# A nanobody against a DUF2442 domain-containing protein

The target is a DUF2442 domain-containing protein from Pseudomonadota.

Target sequence: MYWDVKVVKPLSDYRIYVEVEDGRKGVFDMKPYLDRGIFRELKDVHYFNQVGIVFGAVTWPNEQDIAPETLLEEMRPLESVAT

Starting nanobody, numbered sequentially along the chain: QVQLQESGGGLVQAGGSLRLSCAASGRTFIVYSMGWYRQAPGKERELVATISRHGLPFYADSVRGRFTIARDNAKNTVYLQMNSLNPEDTAVYYCNARVYDLSTRKAGYYWGQGTQVTVSS

Co-folded model of the target and the binder:
């Protein structure tokens, strides 16, 4: 139902890779959100790359955050990435 | 312990609008994400909308463009503005919050009691 994010990694083109505690993995595109209030700071790639996890949610240092439900509903799922 | 109190439900004609509110109260918690679910008779509870602590919203496809979620962090309150309602929106609407418990250092999920929304044709 509700699951914590365990891994986040920044990708190019304002995307993030995420792993959820239940084993789901995916890529989430931040571009639709870059014009919303404090989320405009994410346009700076150096700042974007500082993404982390706070209380199980994807969070940037100035408290821009994404709910796990949003990630699960909108991310492009990946089963296992063989790279 | 966190408690969630919904208000704003009721009977409305198709095409009408309602605004739901949900306030979180309690001690020693950080209110994290908040959202709305709904459950029609004989159906499973479904996500309607959620909003992150800093206000990033998500909407189910069935309500996108008609419903707006917003929150007031000073009041720990989430709102759902529901426009262009149709009879298929009839359900009990439940407030939900993800709350970090400072004493256990774990996130928990809390539910309100629900508020009935009925849309007549």
């Amino acid at each position: 139902m509700y699951w914590d994010v365990k891994v986040v990694k920044p990708l190019s083109d304002y995307r993030i890779y995420v792993e959820v505690e239940d084993g789901r993995k995916g890529v989430f595109d931040m571009k639709p959100y870059l014009d919303r209030g404090i989320f405009r700071e994410l346009k700076d790639v150096h700042y974007f790359n500082q993404v982390g996890i706070v209380f199980g949610a994807v969070t940037w240092p100035n408290e821009q955050d994404i709910a796990p439900e949003t990630l699960l509903e909108e991310m492009r799922p990946l089963e296992s990435v063989a790279t | 312990q966190v408690q969630l109190q919904e208000s704003g439900g009721g009977l409305v004609q198709a095409g009408g609008s309602l605004r739901l509110s949900c306030a979180a109260s309690g001690r020693t918690f950080i209110v994290y994400s908040m959202g709305w679910y709904r459950q029609a008779p004989g159906k499973e509870r479904e996500l309607v909308a959620t909003i992150s602590r800093h206000g990033l919203p998500f909407y189910a496809d069935s309500v996108r463009g008609r419903f707006t979620i917003a929150r007031d962090n000073a009041k720990n309150t989430v709102y759902l503005q529901m426009n262009s309602l149709n009879p298929e929106d009839t359900a009990v609407y439940y407030c939900n919050a993800r709350v970090y418990d400072l004493s256990t250092r774990k996130a928990g999920y809390y539910w309100g009691q629900g508020t009935q929304v009925t849309v007549s044709s």

None of these binders has been made or assayed; all structures and effects on binding are computed predictions.

## Contacts from CDR2 and CDR3

The first mutant is T50V, in the binder's CDR2, where threonine only grazes target A67, E69 and T70. Probably, T50V leaves the binder holding the target more tightly. Valine settles against target A67 and E69. It is nearly the same shape as threonine, with a methyl in place of the hydroxyl, so the likely gain is a better nonpolar fit. This mutant becomes the parent, the best design so far and the one to which the next mutation is applied and compared.

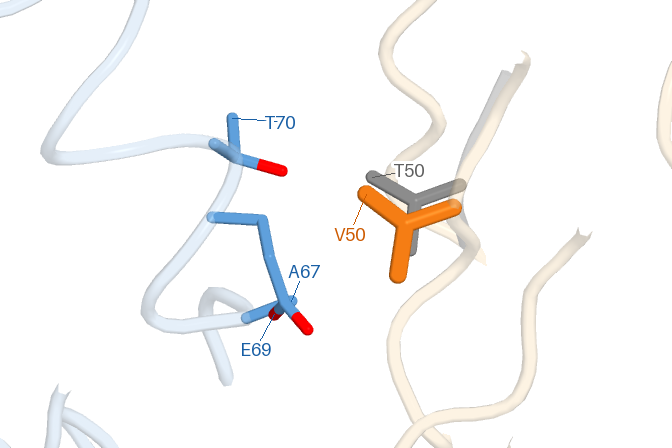
T50V beside target A67, E69 and T70, with the old side chain gray, the new one orange and target residues blue. Dashes in these pictures mark polar contacts in a single prediction; the text counts only contacts that most of the models share.

Y100K changes a CDR3 tyrosine that rests against target F55. Compared with the parent, the mutant is predicted to be about as good a binder. Lysine also lies against F55, and its long hydrocarbon stem may substitute for the ring. The parent keeps Y100.

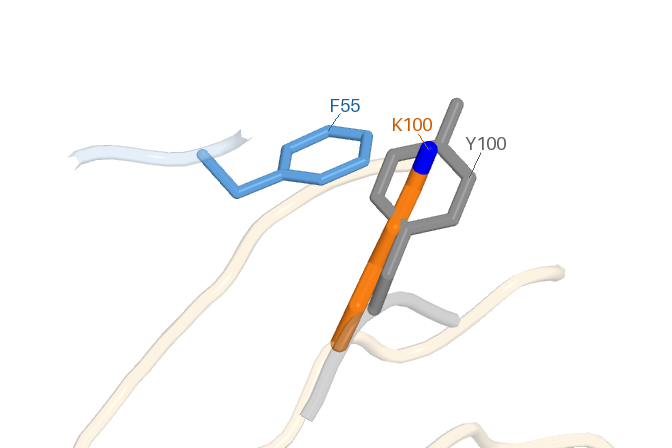
Y100K with target F55.

R98Y replaces a CDR3 arginine that forms a salt bridge with target D4 and a hydrogen bond to the backbone of target F55. When modeled, the mutation appears to impair binding severely. The mutant cannot be placed reliably on the target, so its contacts are unknown. Tyrosine lacks the charge needed to pair with D4, a plausible reason for the loss. R98 stays.

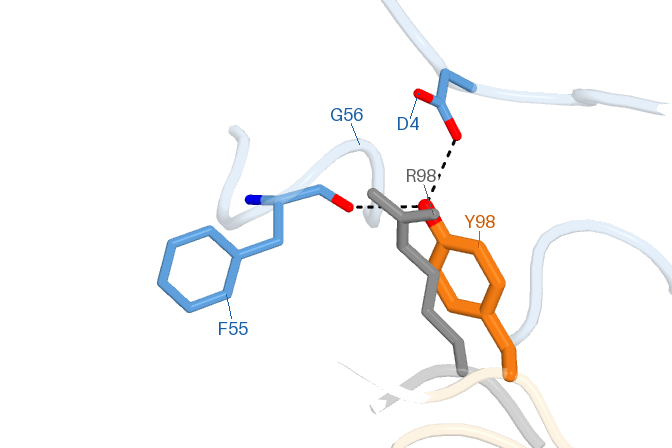
R98Y with target D4, F55 and G56.

H54K alters a CDR2 histidine that touches target I38 and E63, hydrogen bonds to the backbone of E63, and bonds through its own backbone to target D65. Here the prediction is a large improvement on the parent. Lysine gives up the bond to the E63 backbone, keeps the other contacts and adds a salt bridge with E63. Histidine is mostly uncharged at neutral pH, so a full positive charge probably suits this acidic patch better. The parent now carries T50V+H54K.

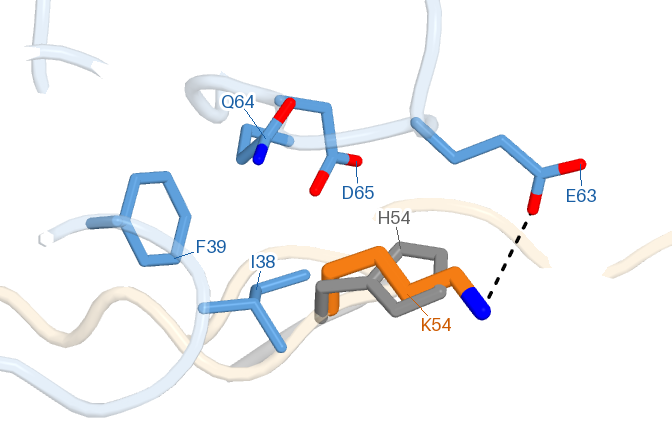
H54K among target I38, F39, E63, Q64 and D65.

## Around the target's aromatic residues and A67

L56F changes the CDR2 leucine that nestles against target Y33 and F39. With this mutation, interaction with the target is expected to be strongly disfavored. No dependable arrangement of the complex emerges. An aromatic ring might seem a natural partner for these residues, but phenylalanine may be too bulky for the space. The parent is unchanged.

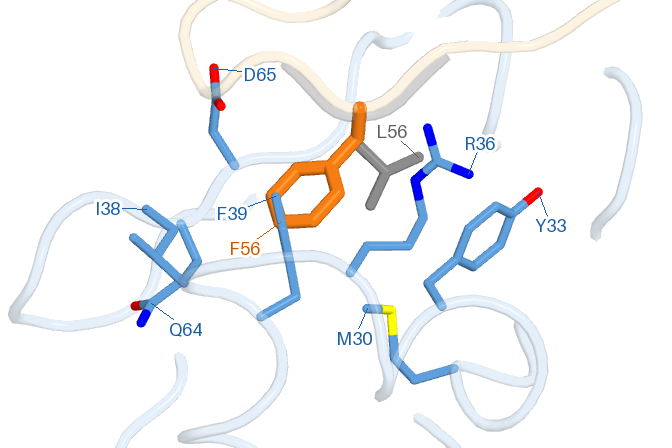
L56F laid onto the parent's pose, near target Y33, R36, I38 and F39.

S33L replaces a CDR1 serine in contact with target A67. The main point about S33L is that it greatly weakens the predicted interaction. Where this mutant would sit is uncertain. Serine is small and polar, and leucine may both crowd the site and remove a useful hydroxyl. Serine is retained.

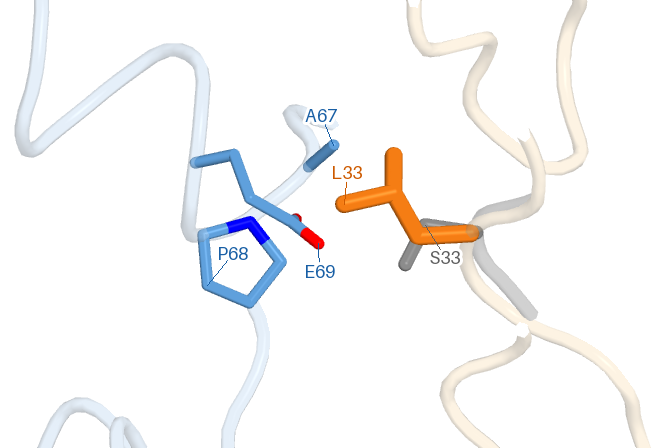
S33L laid onto the parent's pose, beside target A67, P68 and E69.

A107R lengthens a CDR3 residue that has no consistent contact with the target. In all likelihood, it leaves the binder holding the target far less tightly. Arginine reaches target F55, but the binder shifts: its P57 loses contact with target R36, and its R98 loses the hydrogen bond to the F55 backbone. The new contact seems to come at the expense of established ones, and the mutation is dropped.

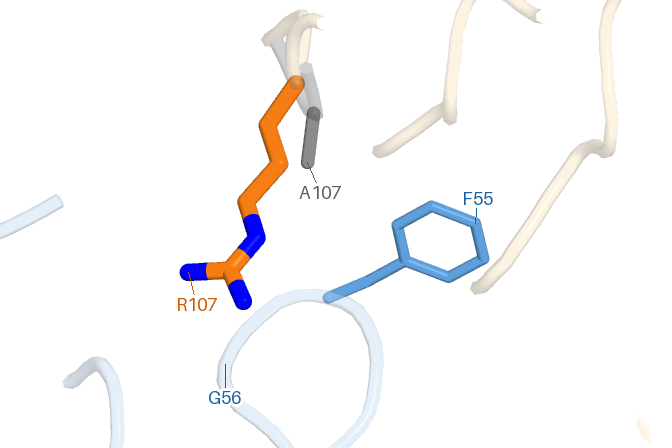
A107R near target F55 and G56, with the parent laid onto the mutant's pose.

L56Q puts a polar amide in place of the binder leucine beside target Y33 and F39. Against the parent, it is predicted to give a much poorer binder. The model finds no trustworthy placement. Glutamine is close to leucine in size, so bulk alone is an unlikely explanation; its flexible, polar side chain may fit poorly against the rings. L56 remains.

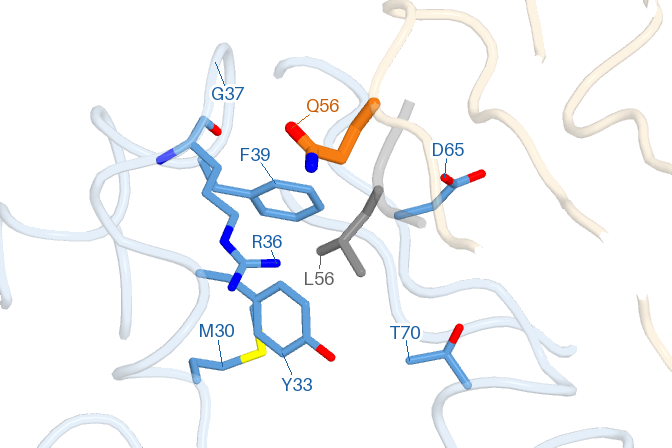
L56Q with target M30, Y33, R36 and F39.

Y100K comes up again, now in the parent carrying K54, where the binder's tyrosine still touches target F55. As modeled, it appears to leave binding essentially unaffected. Lysine again keeps the contact, supporting the idea that this position does not require a ring. The mutation is not carried forward.

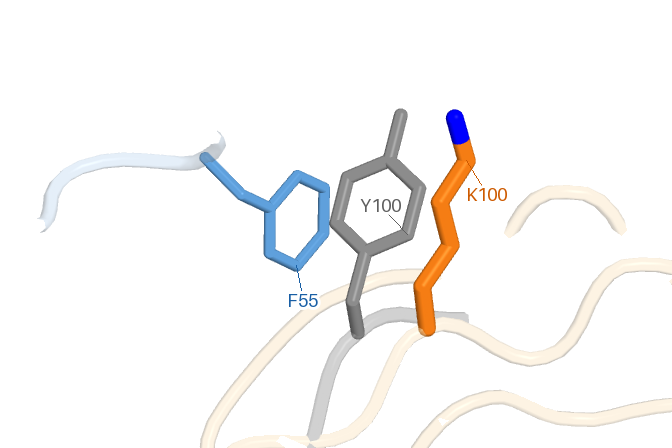
Y100K in the T50V+H54K background, beside target F55.

Y109T shortens a CDR3 tyrosine that leans on target W3. The computed result is a large regression from the parent. The mutant has no well-defined position on the target. Threonine is probably too short to replace the broad contact between tyrosine and tryptophan, and the parent keeps Y109.

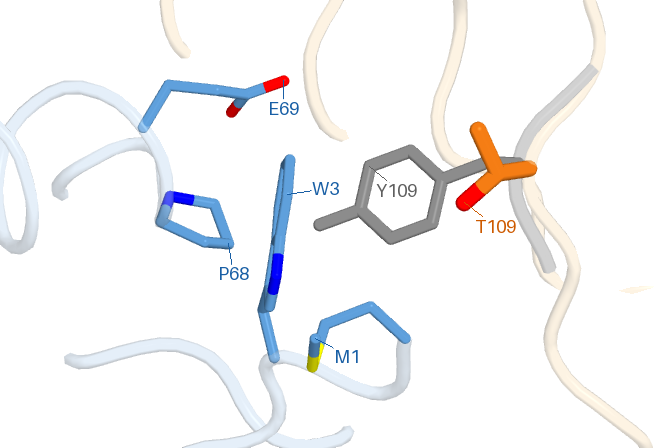
Y109T laid onto the parent's pose, near target M1, W3, P68 and E69.

Y32L changes a CDR1 tyrosine that lies against target F55. In this mutant, interaction with the target is predicted to be favored. Leucine keeps the F55 contact, while other binder residues adjust: I30 also meets F55, S33 hydrogen bonds to target E69, and K54 presses against target D65, although V50 loses touch with target A67. The smaller side chain may let the neighboring loops seat more closely. The parent becomes Y32L+T50V+H54K.

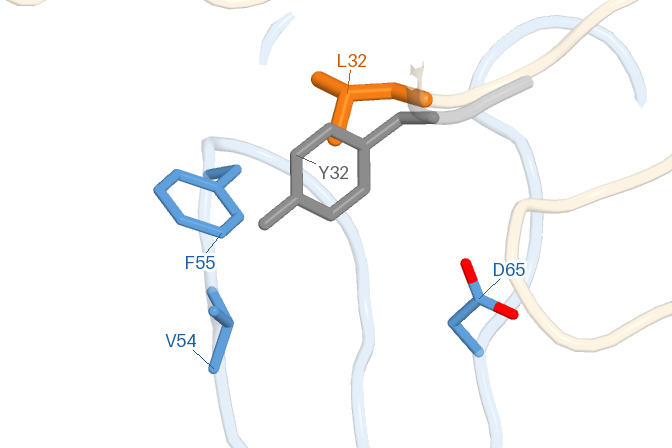
Y32L with target V54, F55 and D65.

## The acidic surface and its neighbors

K54D reverses the charge of the binder lysine that touches target E63 and D65 and forms a salt bridge with E63. What matters about K54D is that it sharply weakens the modeled interaction. The backbone hydrogen bond to D65 survives, and binder L56 gains a contact with target I66, but aspartate places a negative charge near both E63 and D65. Repulsion in place of attraction is the likely cause, consistent with the order lysine, histidine, aspartate at this position. K54 stays.

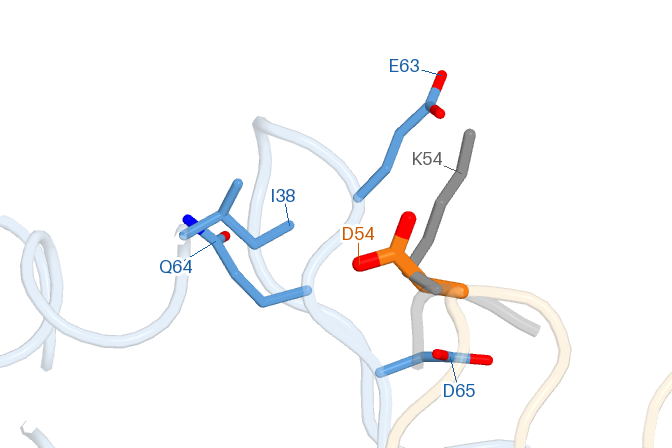
K54D beside target I38, E63, Q64 and D65.

F58N replaces a CDR2 phenylalanine that spans T70, E73 and E74 on a target helix. It probably leaves the binder attached much less tightly. Asparagine still touches T70 and E74 but no longer E73. Even acidic residues have nonpolar stems, and a broad ring presumably covers them better than a short amide. The parent keeps F58.

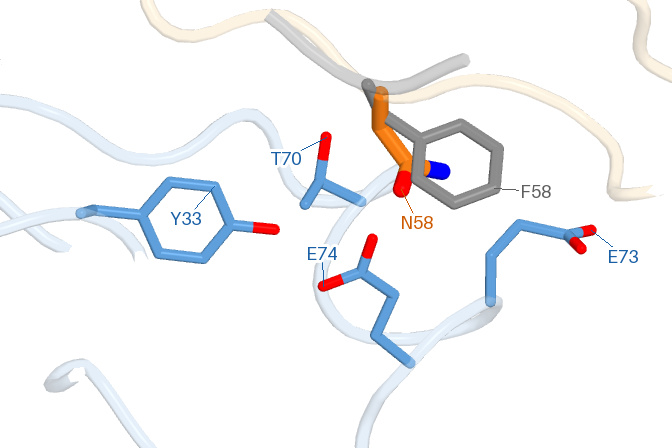
F58N with target Y33, T70, E73 and E74.

L32P alters the CDR1 leucine resting on target F55. Relative to the parent, the mutant is predicted to be a far poorer binder. Proline only brushes target F55 and D65, and a new salt bridge from binder R53 to target E63 does not compensate. Proline has little reach and restricts the backbone, either of which could spoil the fit. Leucine is kept.

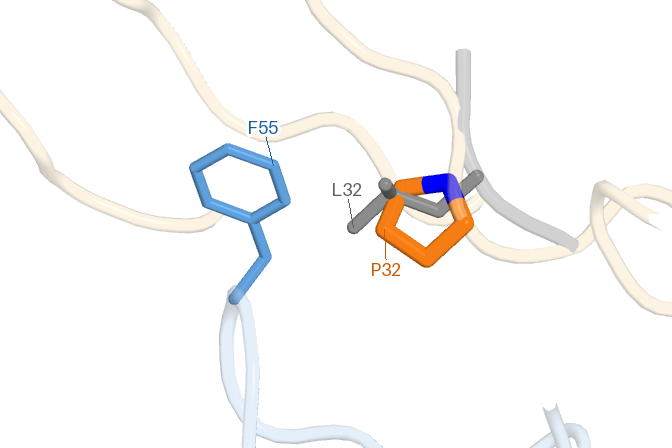
L32P next to target F55.

S33A removes the CDR1 hydroxyl that now hydrogen bonds to target E69. In the model, this appears to impair binding greatly. Alanine makes only glancing contact with target A67 and E69. Since it adds no bulk, the missing hydroxyl is the likely cause, and leucine lacked that group too. S33 remains.

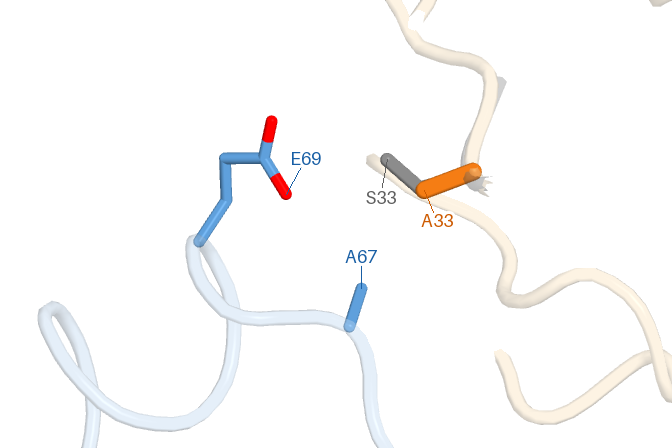
S33A beside target A67 and E69.

## Around target F55, D4 and F39

Y100D places an acid at the CDR3 position where tyrosine touches target F55. The prediction is a step back from the parent. Aspartate still contacts F55, binder V50 regains target A67, and binder Y109 hydrogen bonds to target W3. However, binder I30 leaves F55, S33 loses its bond to target E69, and K54 lies less closely against target D65. Given that lysine was tolerated, aspartate's shortness or its negative charge near an acidic target may be responsible. The mutation is set aside.

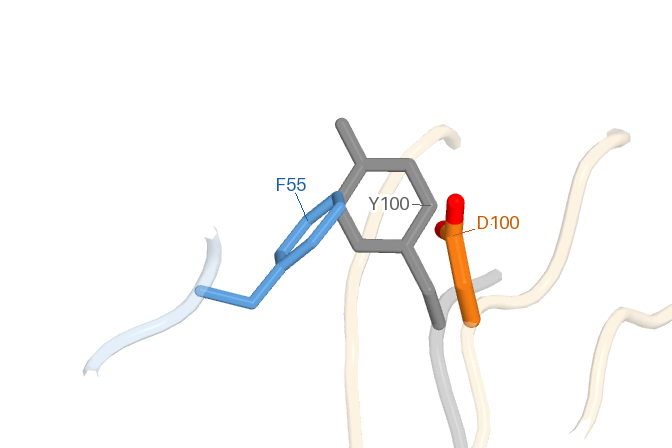
Y100D beside target F55, with the parent laid onto the mutant's pose.

L32I swaps the binder leucine on target F55 for its isomer. Under this mutation, interaction with the target is expected to be heavily disfavored. Isoleucine still touches F55, and binder Y109 gains a hydrogen bond to target E69, so the contacts do not explain the loss. Branching next to the backbone may suit the loop poorly. The parent retains L32.

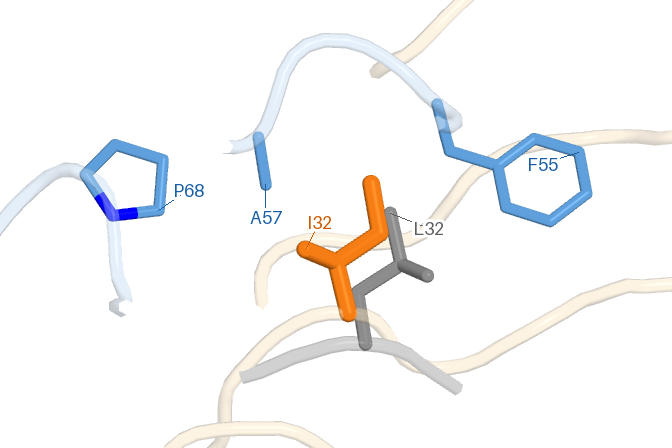
L32I with target F55, A57 and P68.

R98T shortens the binder arginine that pairs with target D4, bonds to the target's F55 backbone and also touches its P68. The key result is a much weaker predicted interaction. Threonine instead contacts target W3 and hydrogen bonds to target E69, while binder S52 loses contact with target I66. Neither threonine nor tyrosine supplies arginine's combination of reach and positive charge, which probably explains both results. R98 is kept.

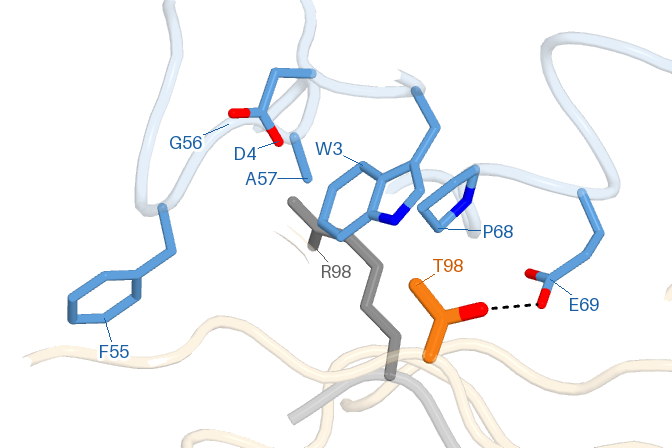
R98T among target W3, D4, F55, P68 and E69.

L56H introduces histidine where the binder's leucine meets target Y33 and F39. Most likely, it leaves the binder holding the target about as tightly as before. Histidine touches target I38 and F39 and hydrogen bonds to the backbone of target E63. Elsewhere, binder R53 reaches target F55 and binder Y109 bonds to target D4. Against that, binder I30 leaves F55, binder S52 loses some of its hold on target D65, and binder R64 approaches the similarly charged target R36.

These gains and losses may cancel. Histidine is smaller than phenylalanine and more rigid than glutamine, which could explain its acceptance, though those two were tried in an earlier parent. L56 stays.

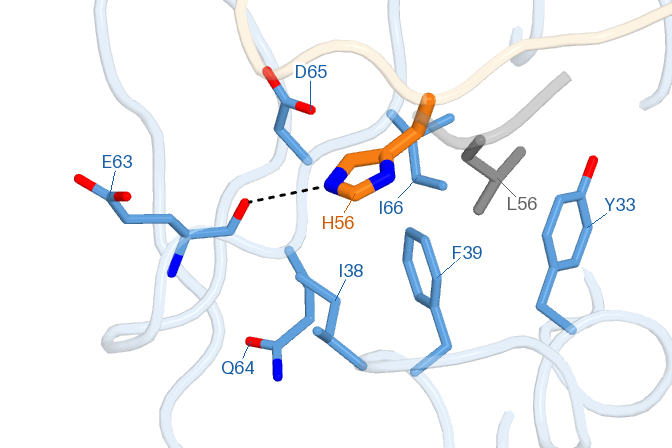
L56H with target Y33, I38, F39, E63 and I66.

## What the target wants from a binder

The best design is Y32L+T50V+H54K. It is predicted to bind far better than the starting nanobody, and its interface is modeled with confidence.

Its sequence: QVQLQESGGGLVQAGGSLRLSCAASGRTFIVLSMGWYRQAPGKERELVAVISRKGLPFYADSVRGRFTIARDNAKNTVYLQMNSLNPEDTAVYYCNARVYDLSTRKAGYYWGQGTQVTVSS

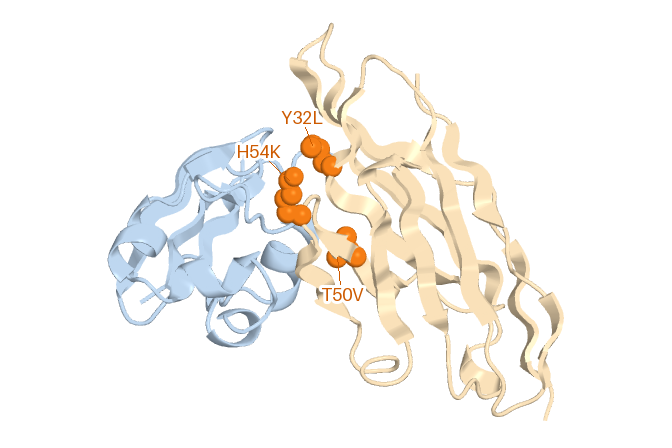
The whole final complex, with the target pale blue, the binder pale orange and the side chains that differ from the start as orange spheres.

The predictions favor well-placed charges and hydrogen bonds facing the target's acidic residues: lysine at binder position 54 for target E63, arginine at 98 for target D4, and serine at 33 for target E69. Binder S52 and the backbones of R53 and K54 also bond to target D65, although positions 52 and 53 were never varied.

Around these, the predictions favor closely fitted side chains: leucine at binder position 32 against target F55, valine at 50 beside target E69, phenylalanine at 58 across the target helix, and tyrosine at 109 against target M1 and W3. Binder position 56, facing target F39, accepts leucine or histidine, and position 100 accepts tyrosine or lysine.

In the binder, they argue against aspartate at 54 or 100, losing the arginine at 98 or the hydroxyl at 33, and short polar replacements for the rings at 58 and 109. They also disfavor phenylalanine or glutamine at 56, arginine at 107, and proline or isoleucine at 32, where even a change of branching is predicted to be costly.